The starting design is a 79-residue helical minibinder that lies against a long loop and an adjoining helix of a DinB family protein from Phycisphaerae. Structures and changes in binding are computed predictions, and none has been checked by experiment.

Target: MTTSPLAGAILISWRRNGAYALRLVGDLTHAQMTAQPVPGVTMNHPAWVLSHLNVYAPIARALCEAAPFDDPADHPFGVKSTVVNDPGAYPDRRALIEEYRVLHDAAQAALERTDEAALAATNPLARWREMHPTVGDMLVTLMVKHESTHLGQLSAWRRAMGLPPVQV

Starting design: MGVYSKIFELFDRFKKGHPEKTEAFKEALAKERGKSLSEAEQALRLMFASMLAKMLKLFRSQGKSAEEFLKAVEEALSR

Structure prediction before any mutation:
């Protein structure tokens, strides 16, 4: 199988961010997963960030495979979701991390098997097409931009918590 | 309307159909977590929706449709 240049570029970011995400949460306690370190400010805490990322990794896999997926717009952990601080609203830390590893690895493997014709295909979700006409365009957003943005939010959250920086 | 929007509508229907149970859960959660009733309701709503989203994922893995899932949940909630 020959990996296209676009897929190869996405995979560099995806693999690095997968390792980075695990380092960002690796030293946290269960209680810290929903902590809000800045009074009066609701930050995207680690439980929400991982729950949110775990909505989109399966969609990236489905796009690679030309498989159906439900529109995530109103998903409980989707883009419009409210950050809730109750830890009972989220899977626990261990479950979130294991789910992240499984889903992230599956999306990686799917992209490694994706050819250029599949990447050039029309984005199957109409409301995404104006900004992301093709599957490849959408995968750049989901697997590079979106993940990097949220891992950056986690890095900022760690700083607000007074936690040491981790290797990017 | 997407399947996740319909899941939230099911929460509203459950709340309307079982107001005493819903208020009791909300009051207990608010007391246990030191939260307002409004915050407790937001948490309850998210707990309900996330549980159903997880069940939908399992239902889909069995090759069944979102429509079949919603019908089954509606039937269970009407009992």
């Amino acid at each position: 199988m020959t990996t296209s240049p676009l897929a190869g570029a996405i995979l560099i970011s995806w693999r690095r961010n997968g390792a980075y995400a695990l380092r960002l949460v690796g030293d946290l306690t269960h209680a810290q997963m929903t902590a809000q370190p800045v009074p009066g400010v609701t930050m995207n805490h680690p439980a929400w960030v991982l729950s949110h990322l775990n909505v989109y990794a399966p969609i990236a896999r489905a796009l690679c495979e030309a498989a159906p997926f439900d529109d995530p717009a109103d998903h409980p952990f989707g883009v419009k979701s409210t950050v809730v601080n109750d830890p009972g609203a989220y899977p626990d830390r261990r479950a979130l991390i294991e789910e992240y590893r499984v889903l992230h690895d599956a999306a990686q493997a799917a992209l490694e098997r994706t050819d250029e014709a599949a990447l050039a295909a029309t984005n199957p979700l109409a409301r995404w097409r104006e900004m992301h006409p093709t599957v490849g365009d959408m995968l750049v957003t989901l697997m590079v931009k979106h993940e990097s943005t949220h891992l950056g939010q986690l890095s900022a959250w760690r700083r607000a918590m007074g936690l040491p920086p981790v290797q990017v | 309307m997407g399947v996740y929007s319909k899941i939230f509508e099911l929460f509203d229907r459950f709340k309307k159909g079982h107001p005493e149970k819903t208020e009791a859960f909300k009051e207990a959660l608010a007391k246990e977590r030191g939260k307002s009733l409004s915050e407790a309701e937001q948490a309850l709503r998210l707990m309900f929706a996330s549980m159903l989203a997880k069940m939908l994922k399992l239902f889909r893995s069995q090759g069944k449709s979102a429509e079949e899932f919603l019908k089954a949940v509606e039937e269970a909630l009407s009992r």

Binder helix 1 meets the target's D70–P76 stretch through V3, Y4, S5 and F8. Helix 3 covers target P76, F77 and residues between V84 and Y90. Binder R33, K57 and R60 form salt bridges with target D86, E99 and D70, respectively. Throughout, residues numbered 70 or higher are the target's, and lower numbers are the binder's.

A49W replaces a helix 3 alanine that rests against target P76. The calculation strongly disfavors this mutant, and no reliable pose emerges. The indole may be too large for the space beside the proline.

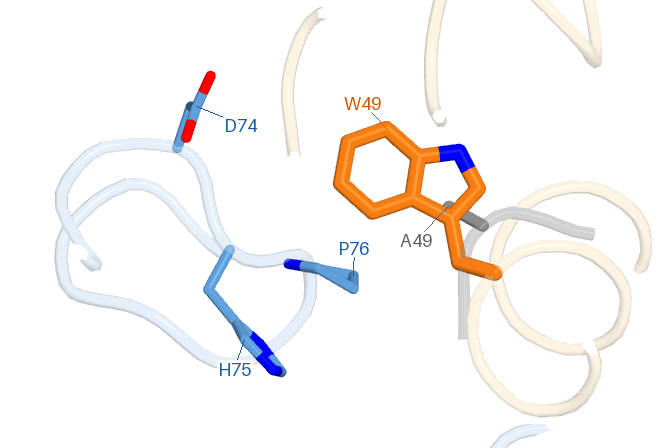
A49W beside target D74, H75 and P76, with the old side chain gray, the new one orange and target residues blue. The close-ups each come from a single predicted structure, whose polar contacts are dashed; the text follows the consensus of the predictions, so the two can differ.

L46I+M47R changes two helix 3 residues: L46 touches target P76, F77, V84, A89 and Y90, and M47 touches G88 and A89. The modelled interaction gets stronger, and this mutant becomes the parent sequence. I46 retains only V84 and A89, while R47 keeps the methionine's contacts and adds a salt bridge to D86. The new charge pair may outweigh the lost packing, although the substitutions are not separated here.

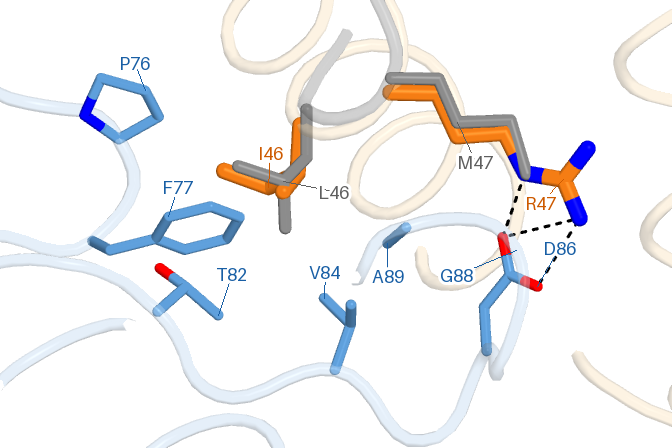
L46I+M47R with target P76, F77, V84, D86 and neighboring residues.

F8Y+R47L alters the ring that lies on target P76 and the arginine paired with D86. The pair is strongly disfavored by the calculation, with no dependable pose. Leucine cannot form the salt bridge, a plausible cause, but the tyrosine hydroxyl could also contribute.

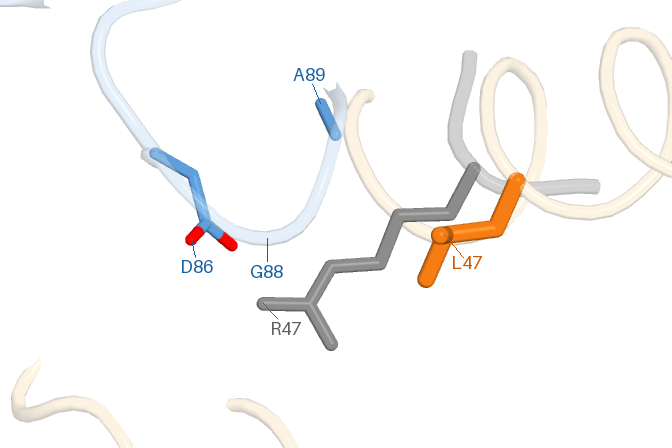
R47L near target D86, G88 and A89.

In Q42P+S50V, the original glutamine grazes target T82 and V84, while the serine touches F77 and hydrogen-bonds to the A89 backbone. The modelled interaction gets much weaker, and the binder cannot be placed reliably. Proline may disturb helix 3, and valine lacks the bonding hydroxyl; either could be responsible.

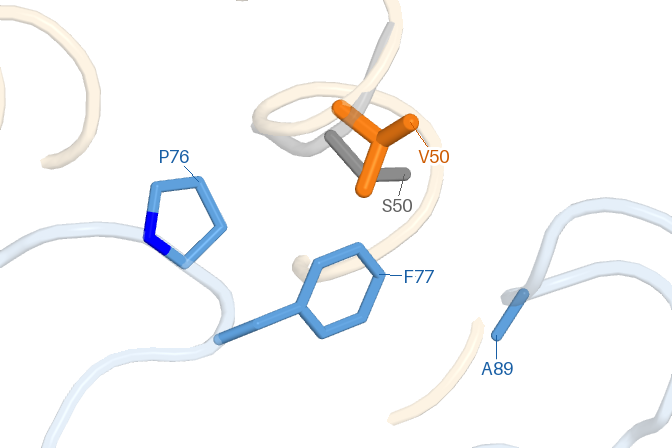
S50V near target P76, F77 and A89.

A43S adds a hydroxyl to a helix 3 residue lying against target D86. The calculation favors it, and it joins the parent sequence. S43 keeps the same contact. A small polar group may suit the neighboring carboxylate, but no new hydrogen bond appears to explain the gain.

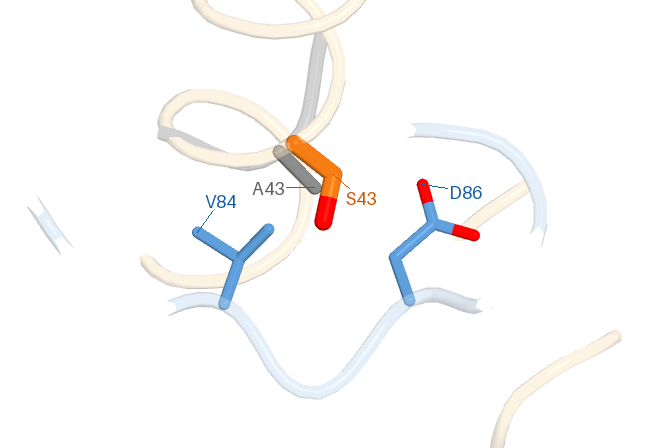
A43S beside target V84 and D86.

L29N+R47T changes a helix 2 leucine that skims target D86, along with the arginine bridging to it. This mutant is heavily disfavored by the calculation. N29 hydrogen-bonds to D86, but T47 loses the salt bridge and hardly reaches G88 and A89. The neutral hydrogen bond apparently cannot make up for the arginine.

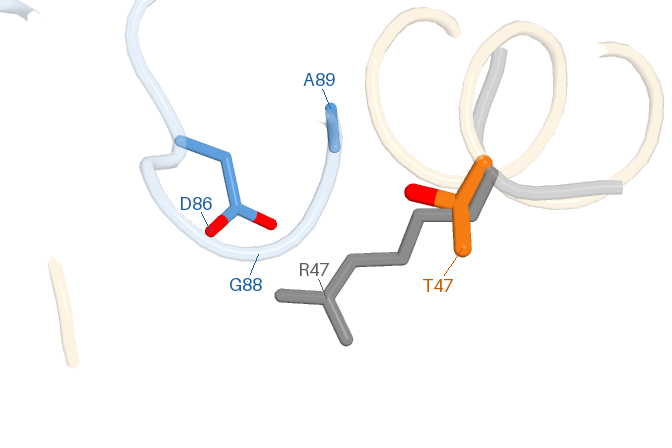
R47T with target D86, G88 and A89.

Y4F removes the hydroxyl from a helix 1 ring that contacts target D71, P72, D74 and H75. The modelled interaction is essentially unchanged, and the parent sequence keeps tyrosine. F4 holds all these contacts except D71, suggesting that the ring does most of the work.

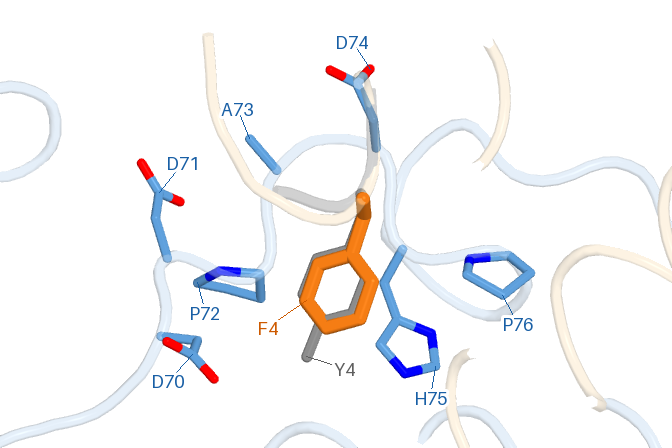
Y4F along the target loop from D70 to P76.

Y4D+R47S replaces both that ring and the arginine at target D86. The calculation strongly disfavors the combination and finds no convincing pose. Aspartate brings negative charge to an already acidic loop, and serine cannot form the salt bridge, so both may be costly.

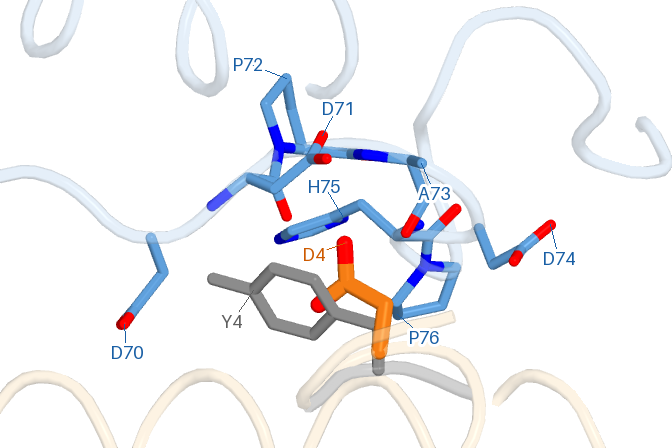
Y4D, laid onto the parent's pose, along target D70 to P76.

R47E+R60Y exchanges the arginines paired with target D86 and D70. The modelled interaction gets far weaker, again without a reliable pose. Neither salt bridge remains possible, and E47 probably repels D86, though the separate costs are unknown.

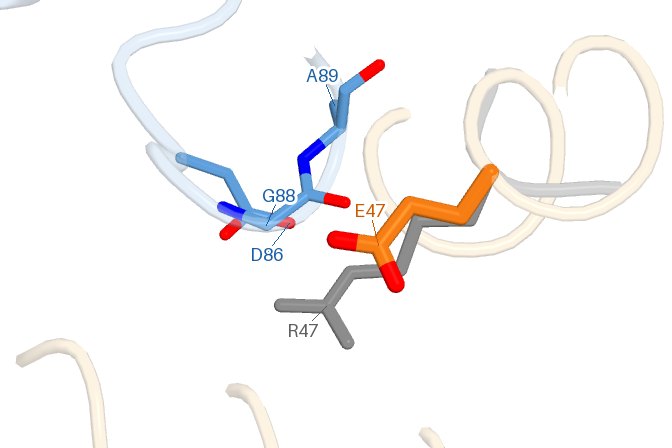
R47E, laid onto the parent's pose, near target D86, G88 and A89.

V3A shortens the helix 1 residue that leans on target D70. It is disfavored by the calculation. A3 makes no lasting target contact, and although Y4 now touches D70, valine's extra reach seems to matter.

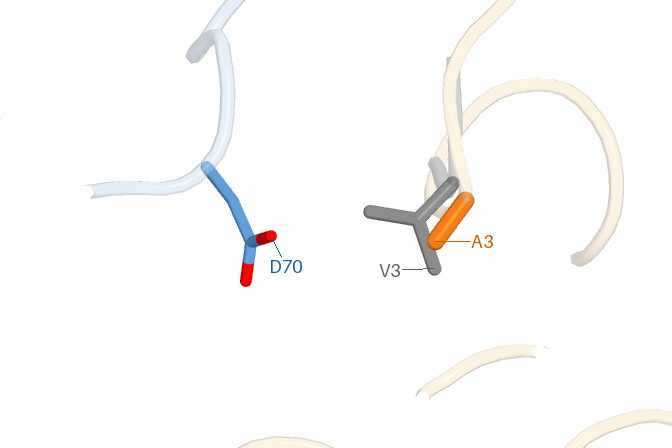
V3A beside target D70.

R47M restores the starting residue in place of the arginine that spans target D86, G88 and A89. The modelled interaction gets weaker. M47 still touches G88 and A89, but the salt bridge is gone, and a new hydrogen bond from S43 to D86 does not compensate. This single substitution suggests that the positive charge itself is valuable.

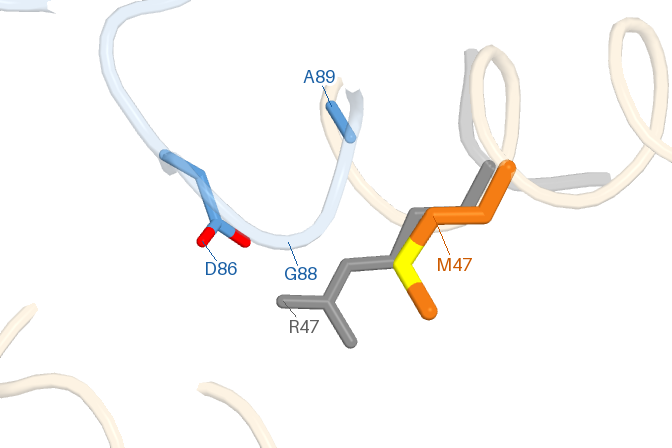
R47M with target D86, G88 and A89.

R47Y puts an aromatic ring in place of the same salt-bridging arginine. The calculation disfavors it by a wide margin. Y47 only brushes target G88, losing both D86 and A89. Its poorer showing than methionine suggests that a long, flexible chain fits here better than a rigid ring.

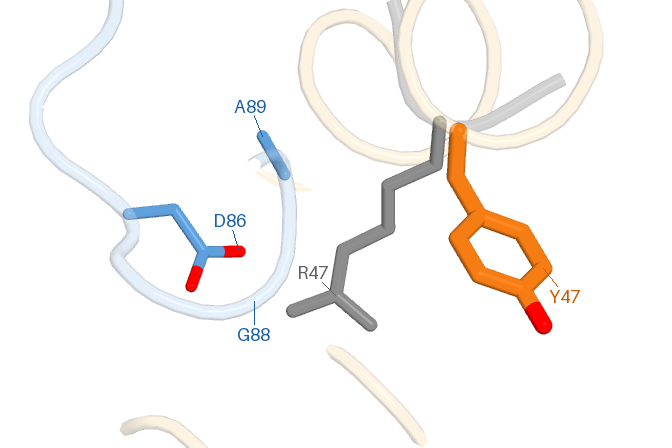
R47Y with target D86, G88 and A89.

F8K+K57V replaces the phenylalanine on target P76 and the lysine paired with E99. The mutant is favored by the calculation and becomes the parent sequence. K8 forms a salt bridge with D74, V57 has no persistent target contact, and I46 picks up F77 and T82. Positive charge beside the acidic loop may be worth more than the E99 bridge, but neither substitution is tested alone.

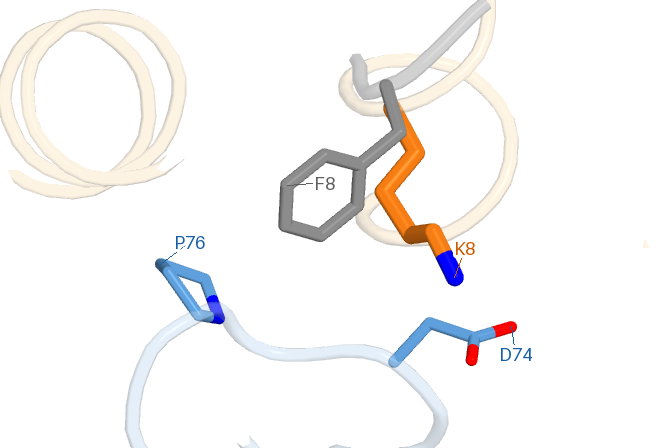
F8K beside target D74 and P76.

L29H+A49M enlarges the alanine on target P76 and changes the leucine at the edge of D86. The modelled interaction stays about the same, and neither substitution is kept. H29 sits more fully against D86, and M49 maintains the P76 contact. Methionine is apparently accommodated, perhaps because it can bend.

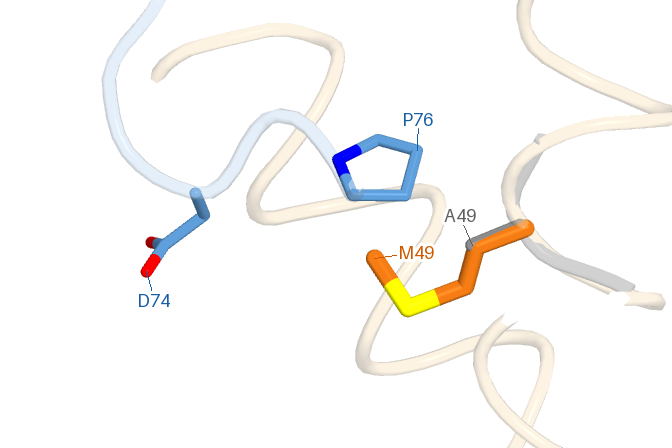
A49M beside target D74 and P76.

A49W, now made in the current parent sequence, again replaces the alanine against target P76. The modelled interaction gets much weaker. W49 does contact P76, but I46 loses T82 and R33 shifts from P87 to D86. As both tryptophan mutants fare poorly and methionine is tolerated, rigid bulk probably disturbs how helix 3 sits.

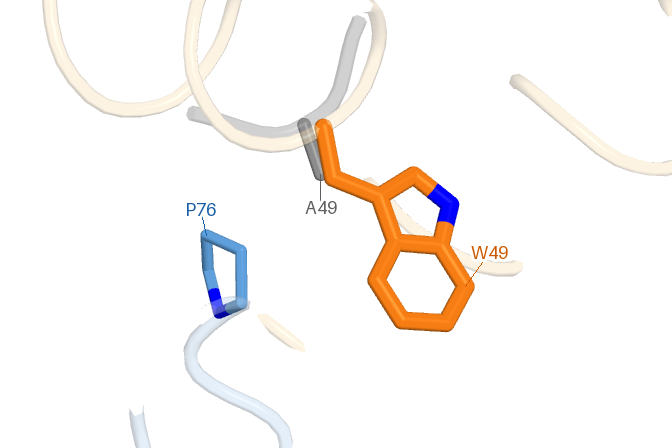
A49W against target P76.

The best design overall carries F8K+A43S+L46I+M47R+K57V. It is strongly favored over the starting design by the calculation, and its interface is predicted with confidence.

Final design: MGVYSKIKELFDRFKKGHPEKTEAFKEALAKERGKSLSEAEQSLRIRFASMLAKMLVLFRSQGKSAEEFLKAVEEALSR

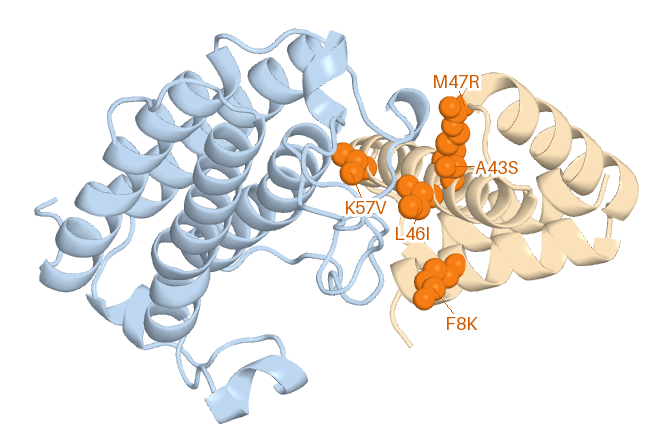
The final complex, with the target pale blue, the binder pale orange and side chains that differ from the start as orange spheres.

The predictions favor a binder that meets this target's aspartates with positive charge. The best evidence is for R47, which pairs with D86 while lying across G88 and A89. K8 at D74 and R60 at D70 follow the same pattern, though neither is tested in isolation. Along the loop, the calculation prefers valine to alanine at binder position 3 and accepts either tyrosine or phenylalanine at 4. On helix 3, the favored design places serine at 43 beside D86, hydrophobic I46 against F77, T82, V84 and A89, and small A49, S50 and A53 over P76 and F77. The predictions argue against tryptophan at 49 and against giving up arginine at 47. Less certainly, since these are seen only in double mutants, they also argue against acidic residues facing the target's aspartates, proline at 42 and valine at 50.